The target is an archaeal cupin: MIIKQENKPAKNAFGVEFKTLATGENIMCTIMRYKKGVKVPRHNHPAEQVGYMIKGKLKLLVNDNEIGVAEQGDSYAINGNDFHSIEALEDSECIDTFSPPREEYMDK

The starting binder is a nanobody, numbered sequentially along its chain: QVQLVESGGGLVQAGGSLRLSCAASGSTSNALLMGWYRQAPGKQRELVAAIFVDGIIIYADSVKGRFTLSRDNAKNTVYLQMNSLKPEDTAVYYCNVEGTGDYWGQGTQVTVSS

Predicted structure:
Amino acid sequence: MIIKQENKPAKNAFGVEFKTLATGENIMCTIMRYKKGVKVPRHNHPAEQVGYMIKGKLKLLVNDNEIGVAEQGDSYAINGNDFHSIEALEDSECIDTFSPPREEYMDK
Amino acid sequence: QVQLVESGGGLVQAGGSLRLSCAASGSTSNALLMGWYRQAPGKQRELVAAIFVDGIIIYADSVKGRFTLSRDNAKNTVYLQMNSLKPEDTAVYYCNVEGTGDYWGQGTQVTVSS
């Protein structure tokens, strides 16, 4: 099934606007949009997270270590239950995938 | 439409306690998380504590062990119990509900005197 982004509801978590896109049995795809200056606080979740930067710049910390700034074309991985935080240094957009799918991010 | 009513702020001496409440009304069935942020003068707004719809609670490291977030689902209300308060906890505290919308309370001042 092809998922059309315009048909998906926008949701918000930690000041990040996102949409849940295609979700399979074991993997969920989301698109995340950050305004410059948004900070996702240090947190963890069971789902492994792999992301891909569409545009902008996100500074990432994983387990309190600054792992760098992800820019357009970069990708990043955060193991399940690892603590992480994110700061948008510019207006930014990325695809984040989660395995297993995050139940709280599913559309009702 | 979600409306947020905050209460419980005020002036307290260091070492004291306060309990903040935030009652949510309106269309809360699409909420993903609810909680508290704070902003001190000249600083960026920071997360204090939040609870996901599935019950997972996140605390800022600076408040862990001192603050407790709880939720009364029957009243759509979250409470922030703030113990062992420090002057550094002085800020405006904002209730926040996020989901299909992003809603903020008006803010309540917490002032901790030394």

All structures and binding effects described here are computed, and however believable, none has been measured.

## Variant 1

Problem: What does N30H + G99L do to the starting nanobody?

Solution: It makes the design far inferior by the score, so the start remains the parent sequence. There, binder Asn30 grazes target Lys108, and the backbone of Gly99 in CDR3 hydrogen-bonds to target Asn12. The variant has no reliable pose, and neither mutation can be singled out.

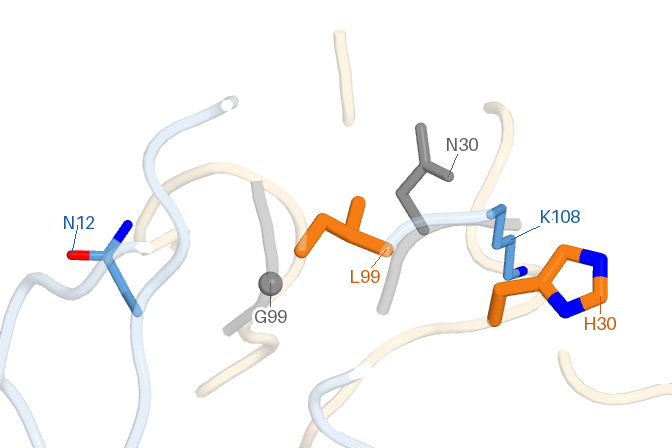
N30H + G99L is overlaid on the parent pose, with old side chains gray, new ones orange, and target Asn12 and Lys108 blue. Only one of the repeated predictions is pictured each time, with dashes for its possible hydrogen bonds; only those that persist from model to model count as bonds in the text.

## Variant 2

Problem: How does S29E + G99Q fare?

Solution: By the score, it is far inferior. Binder Ser29 and Gly99 originally make backbone hydrogen bonds to target Lys108 and Asn12, respectively. Such bonds need no particular side chain, yet this variant cannot be placed with confidence.

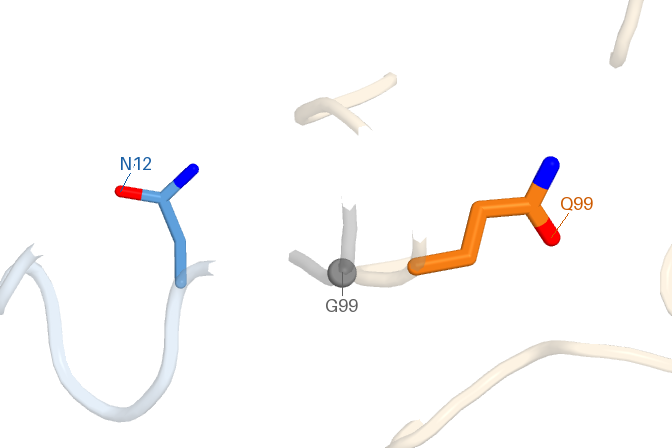
G99Q is shown beside target Asn12.

## Variant 3

Problem: What follows from A31I + D54S?

Solution: The variant is superior by the score and becomes the parent sequence. Binder Asp54 in CDR2 sits near the like charge of target Glu104, whereas neutral serine rests against that glutamate. Binder Phe52 also gains contact with target Tyr105. Position 31 makes no lasting contact in either form, so relief of repulsion is the likely, though unisolated, cause.

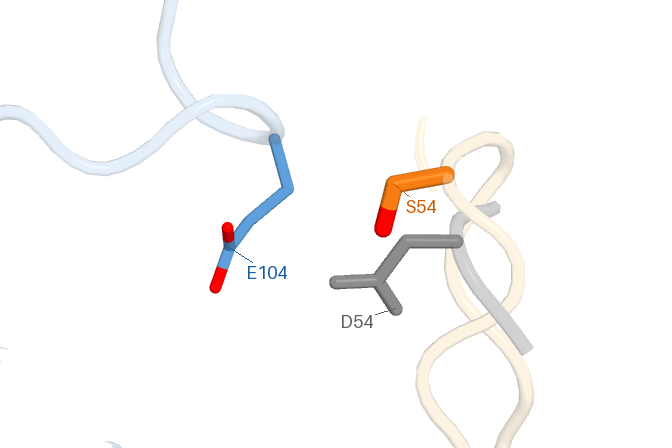
D54S is shown beside target Glu104.

## Variant 4

Problem: Does I56R + E98W help or hurt?

Solution: It hurts, leaving a far inferior score. In the parent, binder Ile56 touches target Glu104, while binder Glu98 lies against target Asn12 and Ala13 and hydrogen-bonds to the backbone of Phe14 and Gly15. No dependable pose emerges, perhaps because bulky tryptophan cannot accept those bonds.

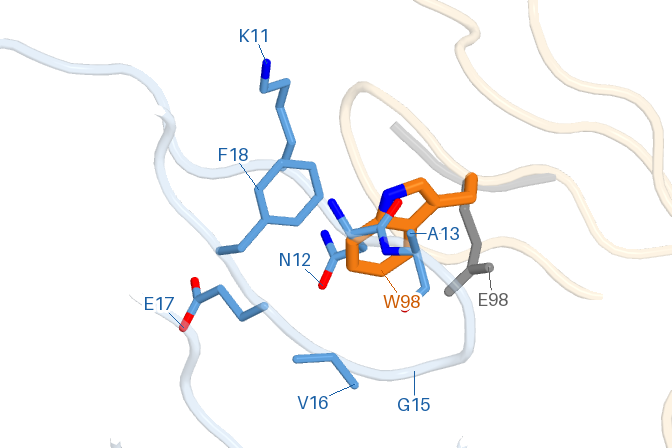
E98W is overlaid on the parent pose, near target Asn12, Ala13, Gly15 and Phe18.

## Variant 5

Problem: What happens with G99F alone?

Solution: The result is far inferior by the score. With no trustworthy pose, the backbone bonds to target Asn12 cannot be traced. This mutation isolates binder position 99, suggesting that the close approach needs glycine's small size or backbone freedom.

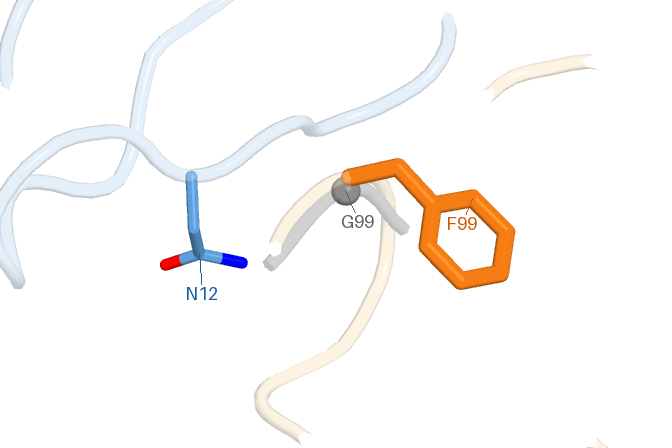
G99F appears with target Asn12.

## Variant 6

Problem: Where does S54K + E98Q land?

Solution: It scores as inferior to the parent sequence. Binder Lys54 reaches target Glu103 as well as Glu104, and binder Gln98 keeps glutamate's contacts while adding a hydrogen bond to the target's Ala13 backbone. These seemingly favorable contacts do not explain the decline.

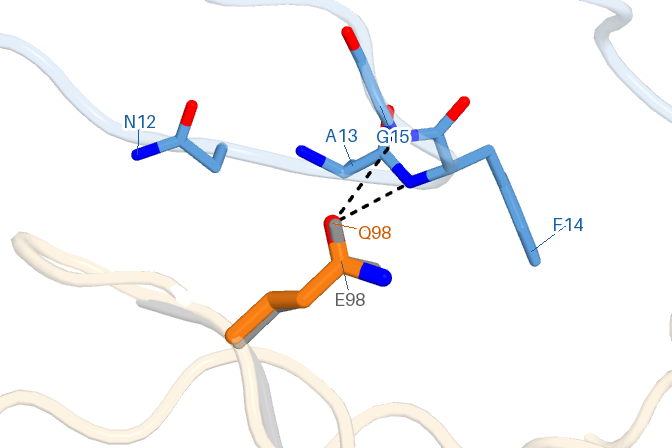
E98Q appears with target Asn12, Ala13, Phe14 and Gly15.

## Variant 7

Problem: What is the effect of F52H + G99T?

Solution: The score marks it as far inferior. The parent's Phe52 nestles against target Phe14, Glu104 and Tyr105, but the variant finds no convincing placement. More polar histidine may suit that patch poorly, although losing glycine opposite target Asn12 could be enough.

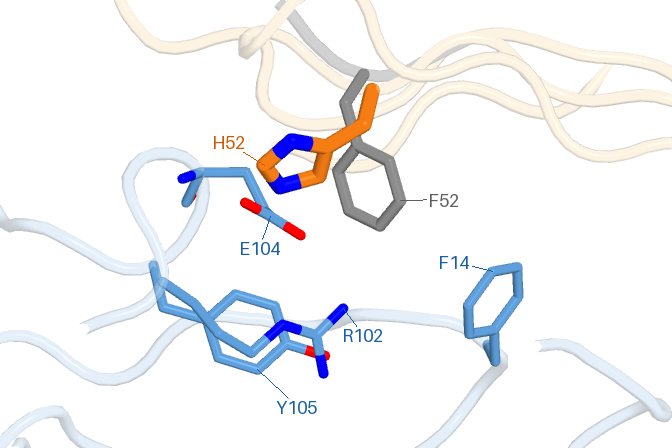
F52H is overlaid on the parent pose, among target Phe14, Arg102, Glu104 and Tyr105.

## Variant 8

Problem: How does L32I + V53S compare with the parent sequence?

Solution: It is superior by the score, and both mutations carry forward. In CDR1, binder Leu32 touches only target Phe18, whereas Ile32 also reaches Lys11 and Tyr105. Binder Ser53 brushes target Glu104, where valine had no stable contact. Elsewhere, binder Ile56 gains target His45, and binder Phe52 loses Tyr105. Isoleucine's branching may fit this partly aromatic surface better, but the credit belongs to the pair.

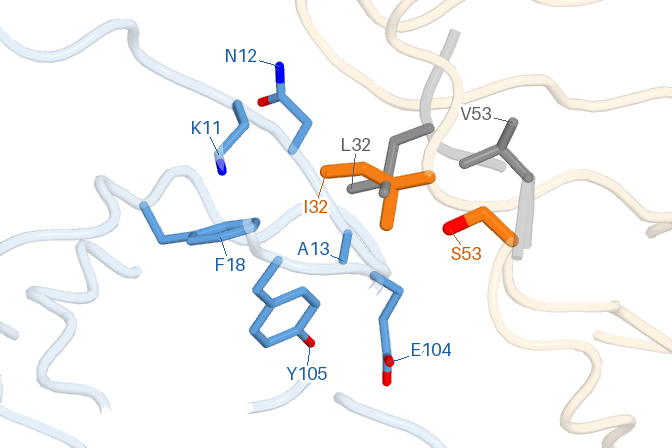
L32I + V53S is shown with target residues including Lys11, Phe18, Glu104 and Tyr105.

## Variant 9

Problem: What comes of S29N + E98K?

Solution: A far inferior score results. The parent's Ser29 only skims target Lys108, while its Glu98 bonds to the backbone of target Phe14 and Gly15. The variant's pose is uncertain. Backbone NH groups need an acceptor, which lysine's side chain lacks, making E98K the likelier cause.

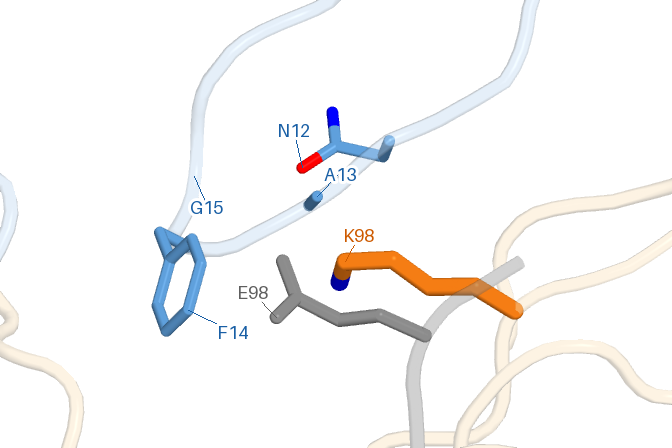
E98K is shown beside target Asn12 through Gly15.

## Variant 10

Problem: How does the design respond to F52K?

Solution: It becomes far inferior by the score. Binder Phe52 lies against target Phe14 and Glu104, and with lysine no credible pose remains. A possible attraction to the glutamate apparently cannot replace aromatic packing.

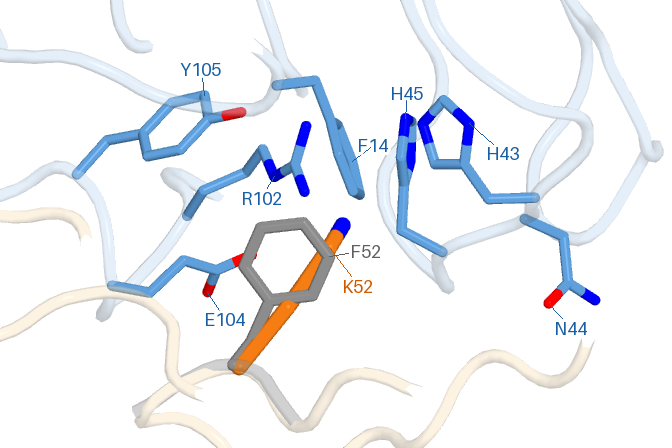
F52K is overlaid on the parent pose, near target Phe14, His43, Arg102 and Glu104.

## Variant 11

Problem: Is I56L + E98Q a gain or a loss?

Solution: It is a loss, inferior by the score. Binder Leu56 still touches target His45, and binder Gln98 preserves the contacts along target Asn12 through Gly15, so the contacts offer no explanation. Both E98Q variants decline, hinting that glutamate's charge matters, though each carries another mutation.

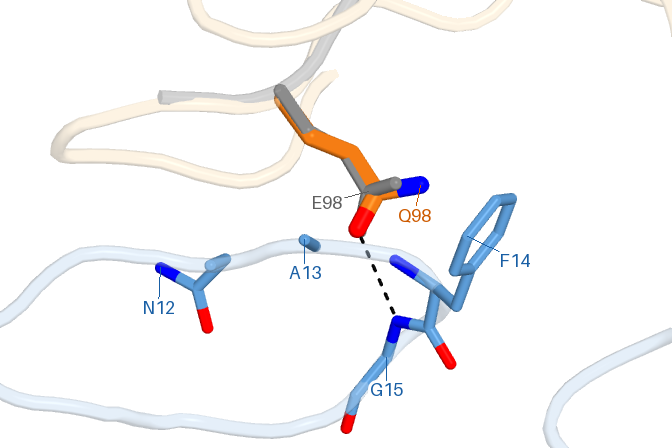
E98Q is drawn with target Asn12 through Gly15.

## Variant 12

Problem: What does F52T do by itself?

Solution: The variant ranks as far inferior by the score. Unlike phenylalanine, binder Thr52 holds no consistent contact with target Phe14, Glu104 or anything else on the cupin. It is probably too short to fill the ring's place.

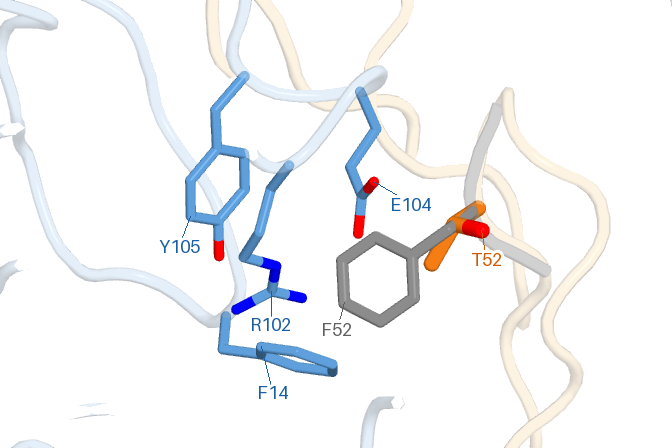
F52T is drawn with target Phe14, Arg102, Glu104 and Tyr105.

## Variant 13

Problem: What does adding a methyl group through G99A change?

Solution: The score is inferior, though less severely than with G99F. Binder Ala99 keeps the backbone-to-backbone hydrogen bond with target Asn12 but loses the other bond to that residue. Even a methyl seems to disturb the fit.

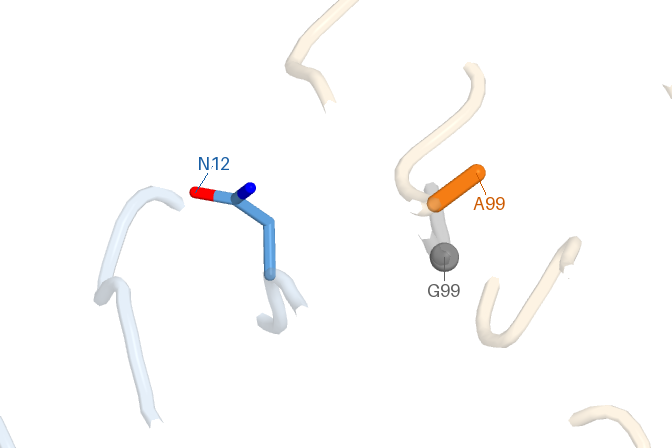
G99A is drawn beside target Asn12.

## Variant 14

Problem: How does I58Y + G99H turn out?

Solution: It proves far inferior by the score. The parent's Ile58 sits against target Phe14 and His43, and its Gly99 bonds to target Asn12. The variant has no secure pose. Since replacing the glycine can do that alone, little is learned about tyrosine.

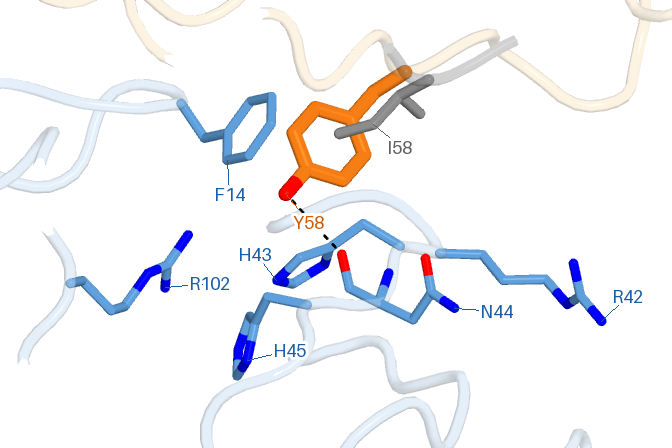
I58Y appears among target Phe14, Arg42, His43, Asn44, His45 and Arg102.

## Variant 15

Problem: What should we expect from S29E + L33V?

Solution: By the score, this pair is inferior. Binder Glu29, like serine, only grazes target Lys108 despite their opposite charges. Binder Val33 retains leucine's contacts with target Ala13 and Phe14. Shorter valine may fill the space less well, but the contacts reveal no clear cause.

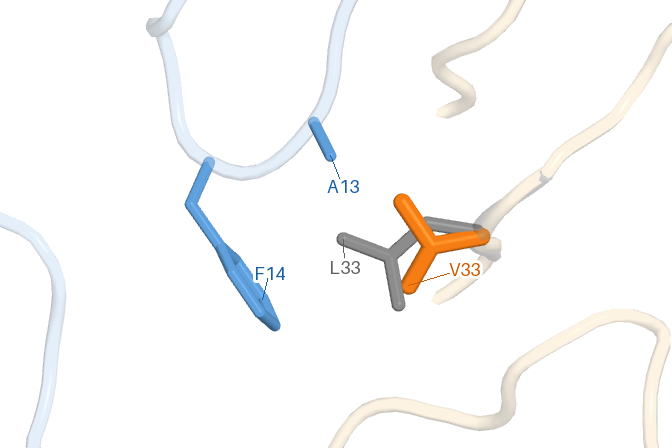
L33V appears beside target Ala13 and Phe14.

## Variant 16

Problem: Which way does I58N move the design?

Solution: The variant is superior by the score and becomes the parent sequence. Binder Asn58 gives up target Phe14, keeps His43 and hydrogen-bonds to the Asn44 backbone. Its amide plausibly satisfies a polar group that isoleucine cannot.

Other shifts may contribute. Framework Gln44 of the binder gains a hydrogen bond to target Lys39, binder Ile56 moves from target His45 to Pro46, and binder Lys64 no longer sits near the like charge of target Arg42.

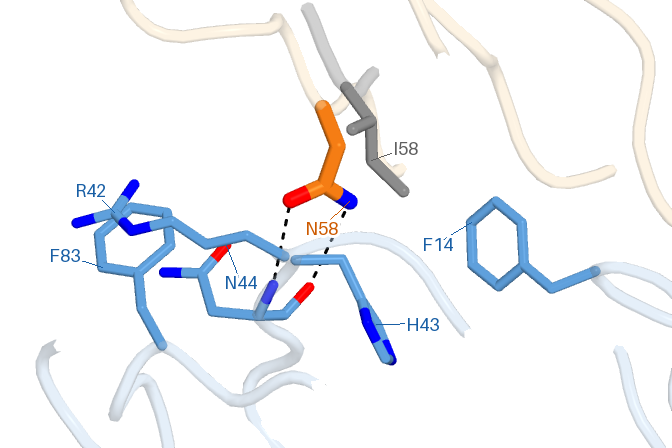
I58N appears among target Phe14, Arg42, His43, Asn44 and Phe83.

## Variant 17

Problem: How does F52T + G99D perform?

Solution: Its score is far inferior. The mutations replace the binder's ring against target Phe14 and Glu104 and its glycine at target Asn12, and no reliable complex is predicted. Both positions are sensitive individually, so either could be responsible.

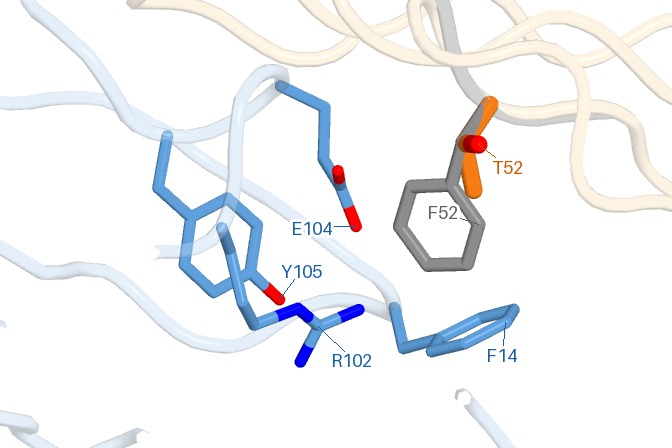
F52T is overlaid on the parent pose, near target Phe14, Arg102, Glu104 and Tyr105.

## Variant 18

Problem: What results from L33Y?

Solution: The design is far inferior by the score. Binder Leu33 fits against target Ala13 and Phe14, while tyrosine leaves the pose unresolved. The site probably lacks room for a large ring with a polar tip.

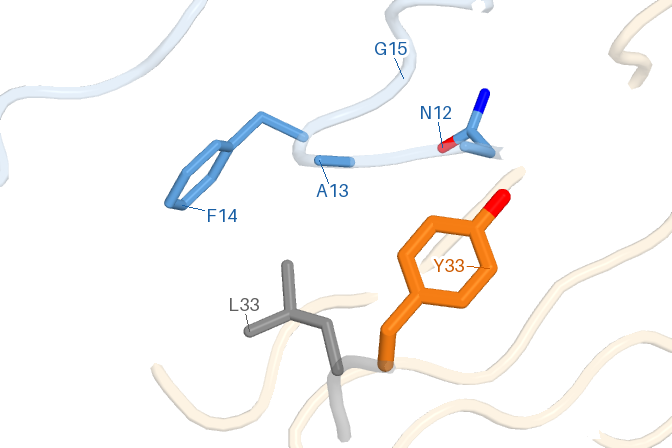
L33Y is shown with target Asn12 through Gly15.

## Variant 19

Problem: Where does S54K + G99D stand against the parent sequence?

Solution: It is far inferior by the score. Binder Lys54 touches target Glu103 and Glu104 but lacks the hydrogen bond that Ser54 now makes to Glu104. Binder Asp99 keeps glycine's bonds to target Asn12. The contacts hardly explain so large a drop, which might reflect backbone strain or a poorly solvated charge at position 99.

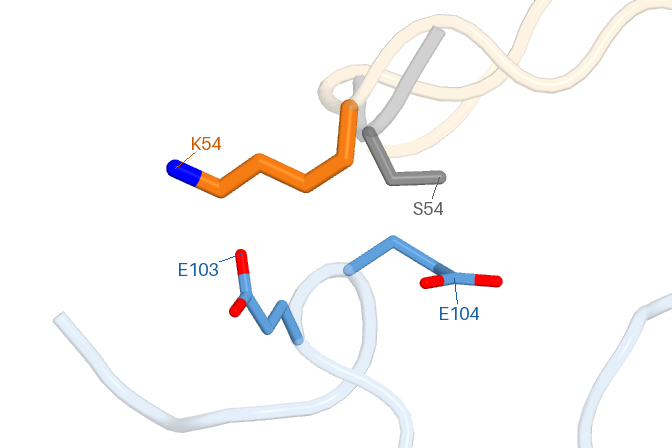
S54K is shown with target Glu103 and Glu104.

## What the target favors

The best design carries A31I + L32I + V53S + D54S + I58N. It is far superior to the start by the score, and its interface is predicted with confidence.

Its sequence is: QVQLVESGGGLVQAGGSLRLSCAASGSTSNIILMGWYRQAPGKQRELVAAIFSSGIINYADSVKGRFTLSRDNAKNTVYLQMNSLKPEDTAVYYCNVEGTGDYWGQGTQVTVSS

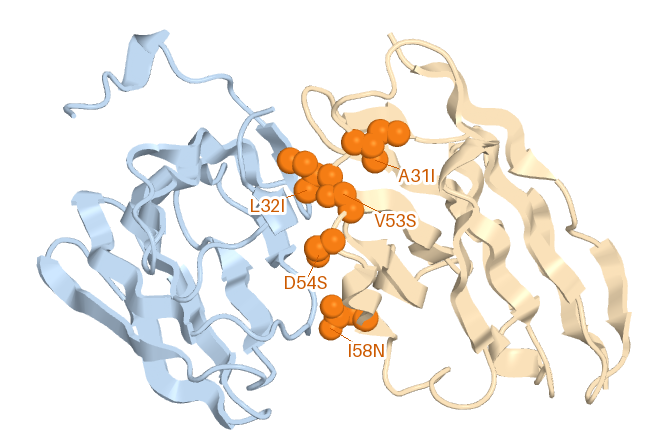
The final complex shows the target in pale blue and the binder in pale orange, with side chains that differ from the start as orange spheres.

The predictions favor a binder that fits closely around the target's Asn12 through Gly15. Binder Gly99 supplies backbone hydrogen bonds, Glu98 offers a charged acceptor to the target backbone, and aliphatic Leu33 and aromatic Phe52 both meet target Phe14.

Around this core, they favor asparagine at binder position 58 for the target's Asn44 backbone. On the evidence of paired mutations, they also favor isoleucine at 32 against target Lys11, Phe18 and Tyr105, and small, neutral serine at 54 beside target Glu104. The binder's framework contributes too, untested by mutation: Gln44 bonds to target Lys39, Leu47 meets target Phe14 and Pro41, and Asp61 forms a salt bridge with target Arg42.

For predicted binding, avoid adding a side chain at binder position 99, replacing Phe52 with a polar residue, or putting tyrosine at 33. Replacing Glu98 and placing a negative charge at 54 also look unfavorable, even though neither is tested alone.